# Fitting a nanobody to a Ppx/GppA phosphatase domain

Our starting design is a 124-residue nanobody that rests its CDR2 and CDR3 loops against a strand and a neighbouring helix of its target, a Ppx/GppA phosphatase N-terminal domain-containing protein from an Armatimonadota bacterium. Every structure and outcome here is computed rather than measured.

Target: MRVGVIDIGSNSVLLLVGERVESGWRILIDTARITRLGEGFSAEQRLQPQAIERTLQAIDEYLSICRALKVERVIAVATAVVREARNQEAFVNAVRQRLSASSPAGSTNPPPPPQDAC

Starting nanobody: QVQLQESGGGLVQAGGSLRLSCAASGRTSSLKLMGWFRQAPGKEREFVATVILRVDAAVYADFVKGRFTLSRDNAKNMVYLQMNSLKPEDTAVYYCGATRSTRGFFDSDGYDYWGQGTQVTVSS

A model of the two together, with the target as the first chain:
Amino acid sequence: MRVGVIDIGSNSVLLLVGERVESGWRILIDTARITRLGEGFSAEQRLQPQAIERTLQAIDEYLSICRALKVERVIAVATAVVREARNQEAFVNAVRQRLSASSPAGSTNPPPPPQDAC
Amino acid sequence: QVQLQESGGGLVQAGGSLRLSCAASGRTSSLKLMGWFRQAPGKEREFVATVILRVDAAVYADFVKGRFTLSRDNAKNMVYLQMNSLKPEDTAVYYCGATRSTRGFFDSDGYDYWGQGTQVTVSS
């Protein structure tokens, strides 16, 4: 059983892929990319189009790693900057759509992390 | 410590095929990623494909679109890049890269060891 976690931060996006083994979990992939999703987040509280594009591109690349590793479930979590953004809906929907396309048919919820901020 | 040697480059017409090889020698047992980058004149070195050595799984750049296949020899010291349906824009020096880390998976700066490069030229 392999699980991927994509951590969508204001500065970077991280991918962690873990594999369930007899005594717990082992890490197969731990990688990061600077995307600066919070760049230009001003009094308007808007995610910039270029920052959204860089972030979605990184997510697409991370999902290609997950496909190659036959990850059974991918979880995305996002920081407060996404939740506070006035234009969050389009971004969140784009992320959700990518995750749905990568999920196996009939996939279940992953084991809950200690804290899920999404 | 780790030496990488590429071979298989050359001149081919558009639509043709080439197979690149990379032989690894030295202290290879702790490598995590091994794969291919390419560099056209005046451009930065860009990710093509890499294999995750622990589980023998290959990851490709989007522009590959199924045209290239990355594979390994049973001896585990050879990595191959089969390139089909070649286009003039595939013209570049192809470098074999390897690393003991996954941190910069898609970035050339994340790879510790490099071969000398092999020229691939695709004519129209």
């Amino acid at each position: 059983m392999r699980v991927g976690v994509i951590d969508i931060g204001s500065n970077s996006v991280l991918l962690l892929v873990g594999e369930r083994v007899e005594s717990g979990w082992r890490i197969l992939i731990d990688t990061a990319r600077i995307t600066r999703l919070g760049e230009g987040f001003s009094a308007e509280q808007r995610l910039q189009p270029q920052a959204i594009e860089r972030t979605l591109q990184a997510i697409d690349e991370y999902l290609s790693i997950c496909r190659a590793l036959k990850v059974e479930r991918v979880i995305a979590v996002a920081t407060a900057v996404v939740r506070e953004a006035r234009n969050q809906e389009a971004f969140v929907n784009a992320v959700r759509q990518r995750l749905s396309a990568s999920s196996p048919a009939g996939s279940t919820n992953p084991p809950p992390p200690p804290q899920d901020a999404c | 410590q780790v030496q990488l040697q590429e071979s298989g480059g050359g001149l081919v017409q558009a639509g043709g095929s080439l197979r690149l090889s990379c032989a690894a020698s030295g202290r290879t047992s702790s490598l995590k990623l091994m794969g291919w980058f390419r560099q056209a004149p005046g451009k930065e070195r860009e990710f093509v494909a890499t294999v995750i050595l622990r589980v023998d799984a290959a990851v490709y750049a989007d522009f590959v679109k199924g045209r290239f296949t990355l594979s390994r020899d049973n001896a585990k010291n050879m990595v191959y890049l089969q390139m089909n349906s070649l286009k003039p824009e595939d013209t570049a020096v192809y470098y074999c890269g390897a690393t003991r880390s996954t941190r910069g998976f898609f970035d050339s700066d994340g790879y510790d060891y490099w071969g000398q490069g092999t020229q691939v030229t695709v004519s129209s």

Numbering runs sequentially along each chain, without an antibody scheme. The nanobody's Thr102 and Arg103 hydrogen-bond to the strand, Val59 and Phe106 lean on the helix, and Ile52 and Phe105 touch both.

## Step 1. Positions 54, 58 and 59

The nanobody takes aspartate in place of Arg54, tyrosine in place of Ala58 and glycine in place of Val59. The originals meet target Arg26, Ala68 (faintly) and Ile65, respectively. Can you tell me whether this variant binds less or more avidly than the start?

Far less avidly, by prediction. No reliable pose emerges, and we cannot single out a culprit.

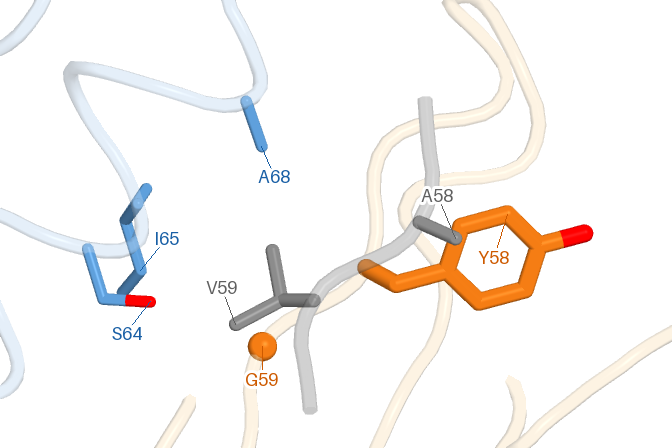
Glycine for Val59 and tyrosine for Ala58 near Ser64, Ile65 and Ala68, with old side chains gray, new ones orange and target residues blue. Here and below, any dashes link polar atoms that lie close in one sampled model; the text follows the consensus of the predictions, so the two can differ.

## Step 2. Position 58

Now put proline in place of Ala58, which grazes target Ala68. Is this a stronger or a weaker candidate?

Weaker, the prediction says. Proline grazes the same residue, so contacts don't explain it; perhaps its ring strains the backbone.

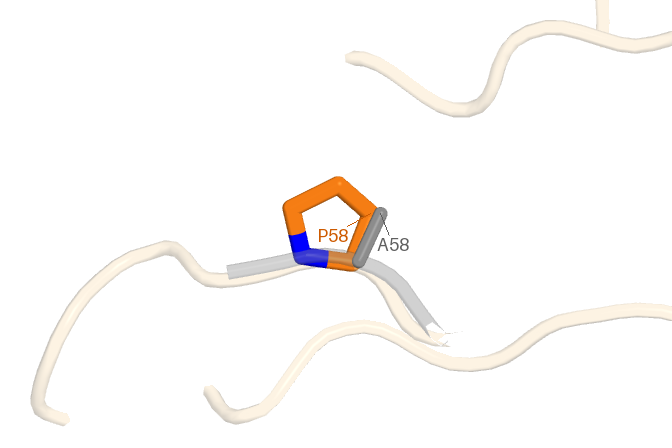
Proline in place of Ala58, with no target residue near enough to draw.

## Step 3. Position 105

Phe105 lies against target Ile29, Thr31 and Ile65. Suppose I say that proline in place of Phe105 leaves binding about equal. True or false?

False; predicted binding is far worse, with no dependable pose. Proline probably cannot span strand and helix as the aromatic ring does.

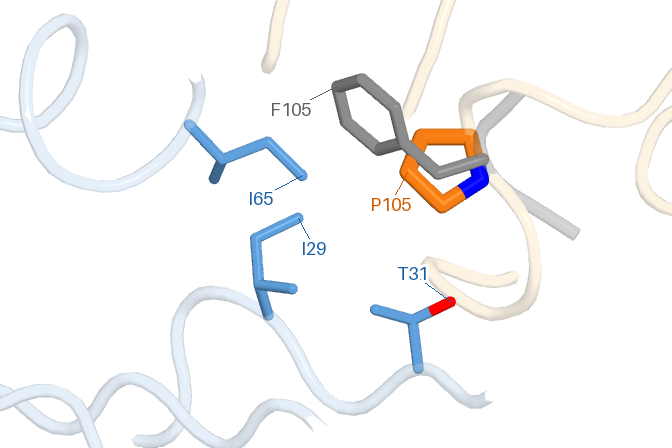
Proline in place of Phe105, beside target Ile29, Thr31 and Ile65.

## Step 4. Position 59

Consider glutamine in place of Val59, which rests on target Ile65. Does the nanobody bind less or more avidly?

Far less avidly, as modelled. Its placement is uncertain, but a longer, polar side chain plausibly suits this greasy contact poorly.

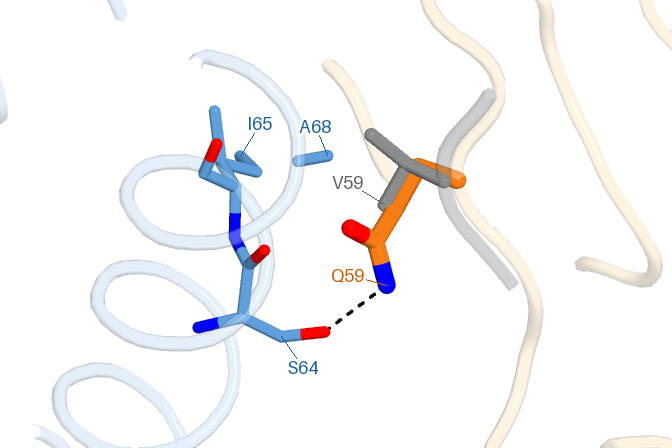
Glutamine in place of Val59, near target Ser64, Ile65 and Ala68.

## Step 5. Position 105

Take arginine in place of Phe105, the ring covering target Ile29, Thr31 and Ile65. Stronger candidate, or weaker?

Much weaker, by computation, and without a trustworthy pose. Burying a charge between two isoleucines would likely be costly.

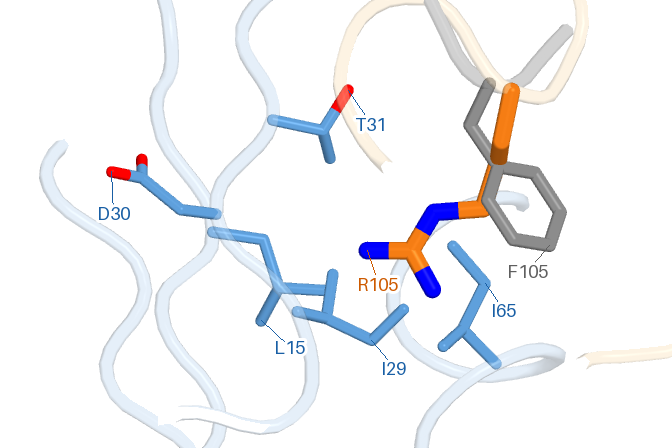
Arginine in place of Phe105, overlaid on the earlier design's pose, with target Leu15, Ile29, Asp30, Thr31 and Ile65.

## Step 6. Positions 33, 103 and 105

We have alanine in place of Leu33, tyrosine in place of Arg103 and leucine in place of Phe105. Leu33 makes no lasting target contact, Arg103 bonds with target Asp30 and Thr31, and Phe105 spans strand and helix. Binding stays about the same: true or false?

False; it is predicted to be far worse. With no settled pose, the three effects cannot be separated.

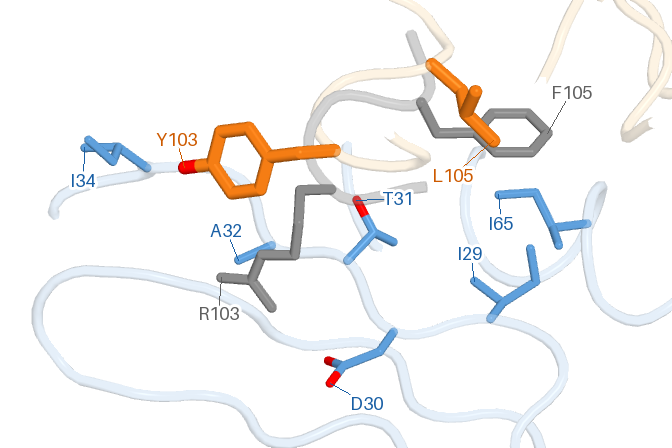
Tyrosine for Arg103 and leucine for Phe105, near target Ile29, Asp30, Thr31 and Ile65.

## Step 7. Positions 52, 102 and 103

Next come leucine in place of Ile52, isoleucine in place of Thr102 and lysine in place of Arg103. Ile52 touches target Ile29 and Leu69, while the other two bond to the strand. Less avid binding, or more?

Far less, the model suggests, and it offers no firm pose. Losing threonine's hydroxyl may matter, though nothing isolates it.

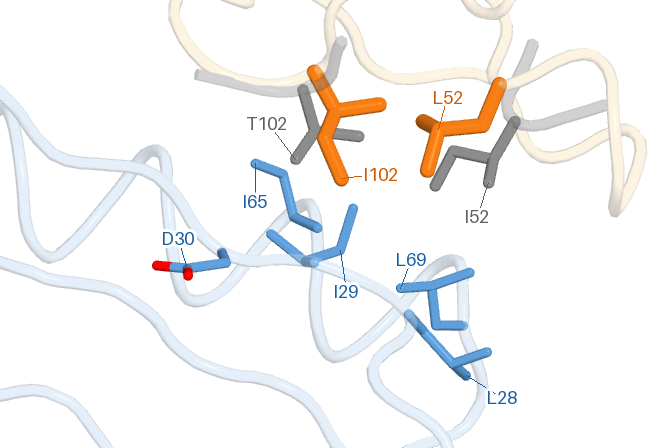
Isoleucine for Thr102 and leucine for Ile52, near target Ile29, Asp30 and Leu69.

## Step 8. Position 106

Phe106 sits against Glu61, Tyr62 and Ile65 on the target's helix. Would threonine in place of Phe106 make a stronger or a weaker candidate?

A far weaker one, in prediction. Its contacts are uncertain, but threonine is probably too small to cover that surface.

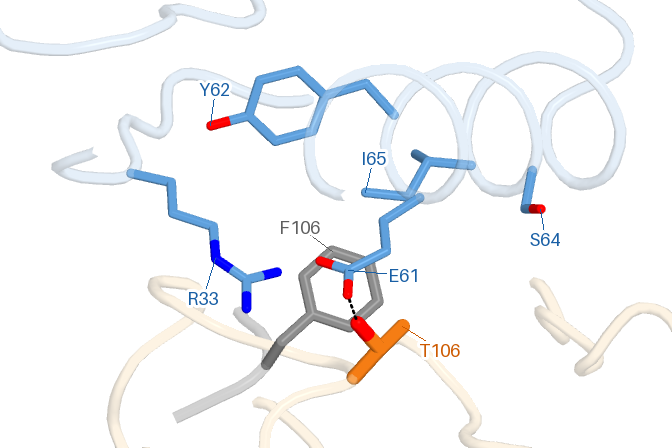
Threonine in place of Phe106, near target Glu61, Tyr62 and Ile65.

## Step 9. Position 102

Thr102 touches target Ile29 and hydrogen-bonds to the backbone of Asp30. I claim that tyrosine in place of Thr102 binds about equally. True or false?

False; computed binding is far worse, with no convincing pose. The bulky ring likely carries its hydroxyl too far out to make that bond.

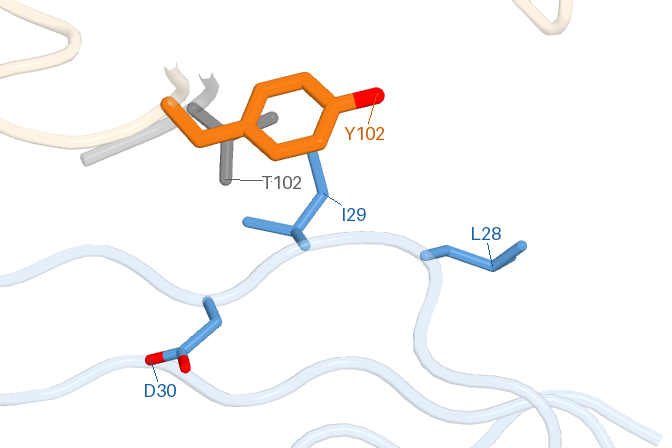
Tyrosine in place of Thr102, beside target Leu28, Ile29 and Asp30.

## Step 10. Position 54

Arg54 presses against target Arg26, positive beside positive. With tryptophan in place of Arg54, do you expect less or more avid binding?

Less avid, says the prediction. Tryptophan touches target Ile29 and hydrogen-bonds to Leu28's backbone, and other residues gain helix contacts. However, Ile52 loses target Leu69, Thr102 loses Ile29, and Arg103 loses its salt bridge. The large ring seems to shift the whole fit.

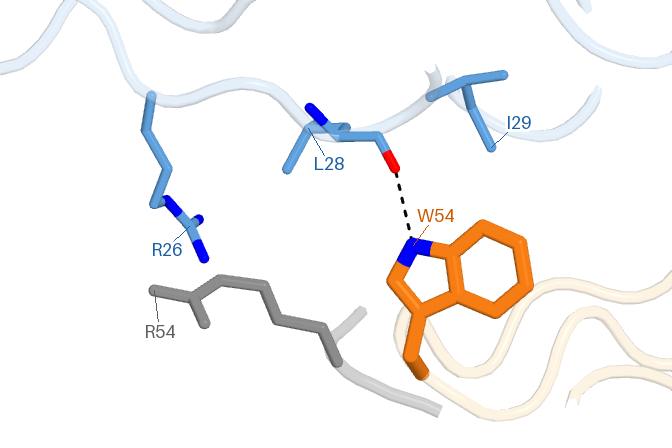
Tryptophan in place of Arg54, near target Arg26, Leu28 and Ile29.

## Step 11. Position 54

Still working from the start, put glutamine in place of Arg54, beside that same target Arg26. Stronger or weaker?

Stronger, as predicted, so this becomes the best design so far. Gln54 nestles against target Arg26 and Leu28. It probably relieves the repulsion without tryptophan's disruptive bulk.

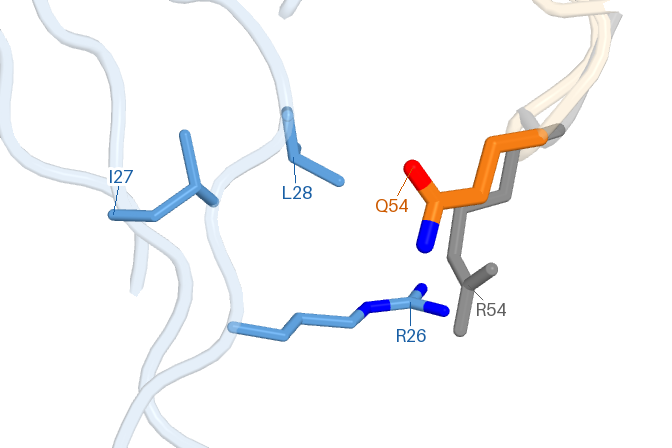
Glutamine in place of Arg54, beside target Arg26, Ile27 and Leu28.

## Step 12. Positions 102, 103 and 105

Keeping Gln54, we add serine in place of Thr102, serine in place of Arg103 and leucine in place of Phe105. The first two originals bond along the strand; Phe105 touches target Ile29 and Ile65. Is it true that this matches the best design so far?

No; modelled binding is far worse, with no reliable placement. Three smaller side chains may together leave too little contact.

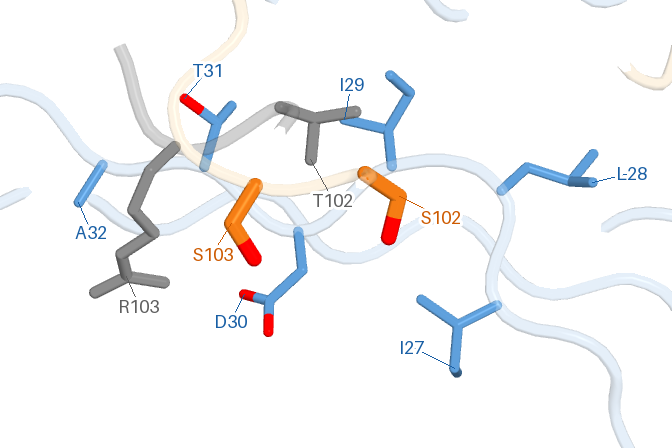
Serines for Thr102 and Arg103, along target Ile27 through Ala32.

## Step 13. Position 59

Try proline in place of Val59, still resting on target Ile65. Does it bind less or more avidly than the best design so far?

Far less avidly, by prediction, and its pose is unresolved. Proline is nonpolar too, so valine's shape or backbone geometry probably matters as well.

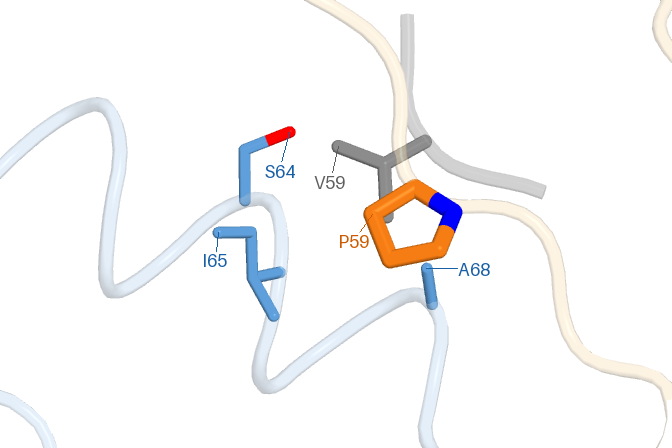
Proline in place of Val59, near target Ser64, Ile65 and Ala68.

## Step 14. Position 103

Arg103 forms a salt bridge with target Asp30, and its backbone bonds to Thr31 and Ala32. Would tyrosine in place of Arg103, alone this time, be stronger or weaker?

Stronger, the computation indicates, and we carry it forward. The salt bridge goes, but Tyr103 keeps both backbone bonds, adds one to Asp30's backbone and lies against Ala32. Better pairing with the strand apparently outweighs the lost charge.

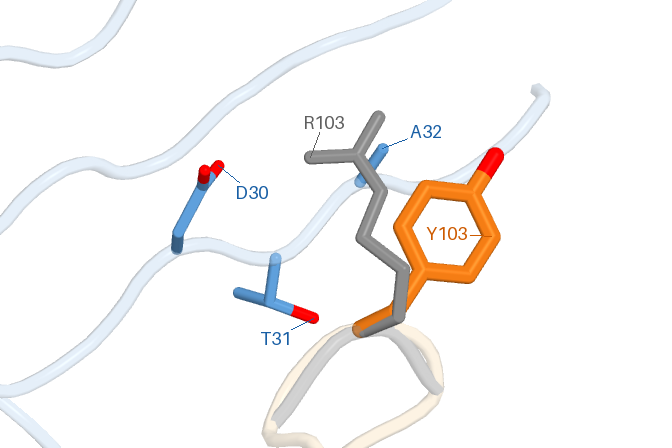
Tyrosine in place of Arg103, beside target Asp30, Thr31 and Ala32.

## Step 15. Positions 57, 104 and 107

Here are valine in place of Ala57, histidine in place of Gly104 and glutamate in place of Asp107. Ala57 brushes target Ala68 and Leu69, Gly104 brushes Thr31, and Asp107 pairs with target Arg33. Binding is about unchanged: true or false?

False; it is predicted to be far worse. Yet Val57 settles onto Ala68 and Leu69, His104's backbone bonds to Thr31, and Glu107 keeps the salt bridge. These contacts don't explain the drop.

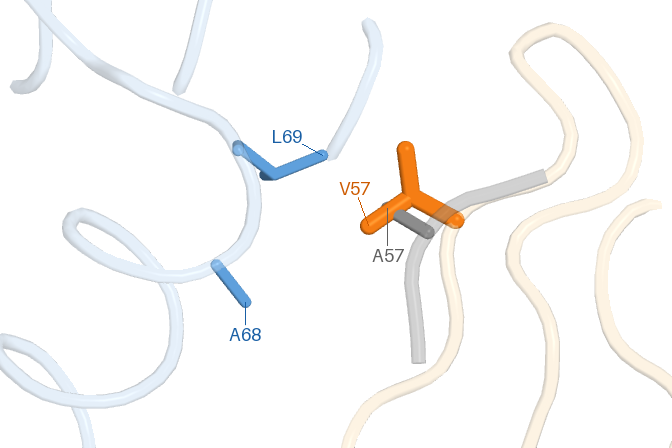
Valine in place of Ala57, beside target Ala68 and Leu69.

## Step 16. Positions 57, 104 and 111

Return to the best design so far and take valine in place of Ala57, histidine in place of Gly104 and tryptophan in place of Tyr111. The first two originals only skim the target, and Tyr111 makes no steady contact. Stronger or weaker?

Stronger, by prediction, and all three stay. Val57 rests on target Ala68 and Leu69, His104 just grazes Thr31, and Trp111 finds no lasting partner. Valine's added packing may help, but no replacement is isolated. The contrast with step 15 could reflect keeping Asp107, gaining Trp111, or both.

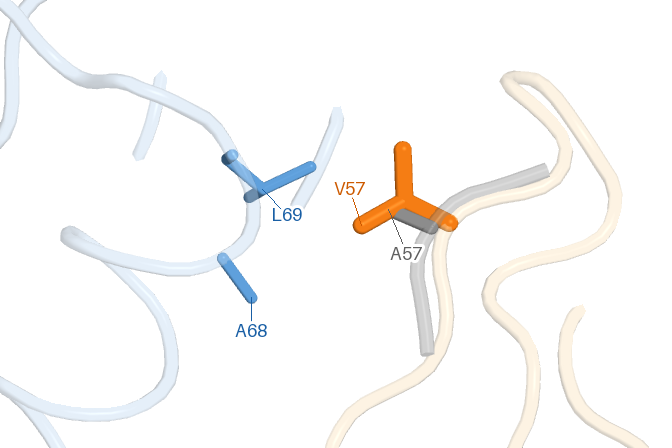
Valine in place of Ala57, with target Ala68 and Leu69.

## What this target wants

The best design overall comes from step 16. It carries Gln54, Val57, Tyr103, His104 and Trp111, has a confidently modelled interface, and is predicted to bind far better than the start.

Final nanobody: QVQLQESGGGLVQAGGSLRLSCAASGRTSSLKLMGWFRQAPGKEREFVATVILQVDVAVYADFVKGRFTLSRDNAKNMVYLQMNSLKPEDTAVYYCGATRSTYHFFDSDGWDYWGQGTQVTVSS

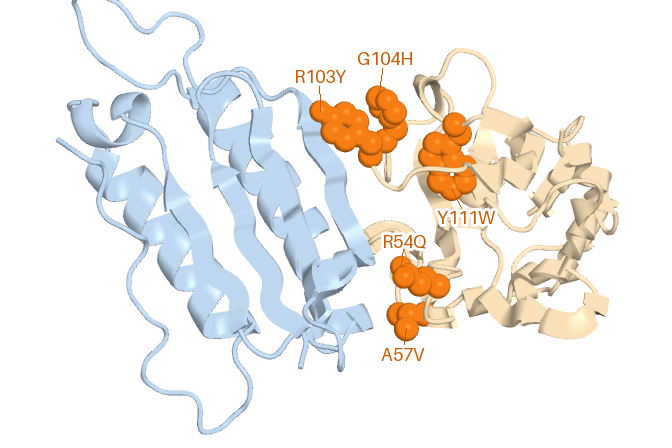
The final complex, with the target pale blue, the nanobody pale orange and side chains that differ from the start as orange spheres.

The predictions favor hydrophobic cover for target Ile29, Ile65 and Leu69, supplied by branched side chains at nanobody positions 52 and 59 and phenylalanines at 105 and 106. Valine at 57 may extend that cover. Along target Asp30 to Ala32, they favor hydrogen bonding from a compact threonine at 102 and the backbone of a tyrosine at 103. Opposite target Arg26, they prefer neutral, medium-sized glutamine at 54.

They argue against tryptophan at 54, proline at 58, 59 or 105, glutamine at 59, a bulky ring at 102, arginine at 105 and a small residue at 106. Glutamate at 107 is only a suspect: as Tyr103 shows, a replacement from a poorly faring combination can still help on its own.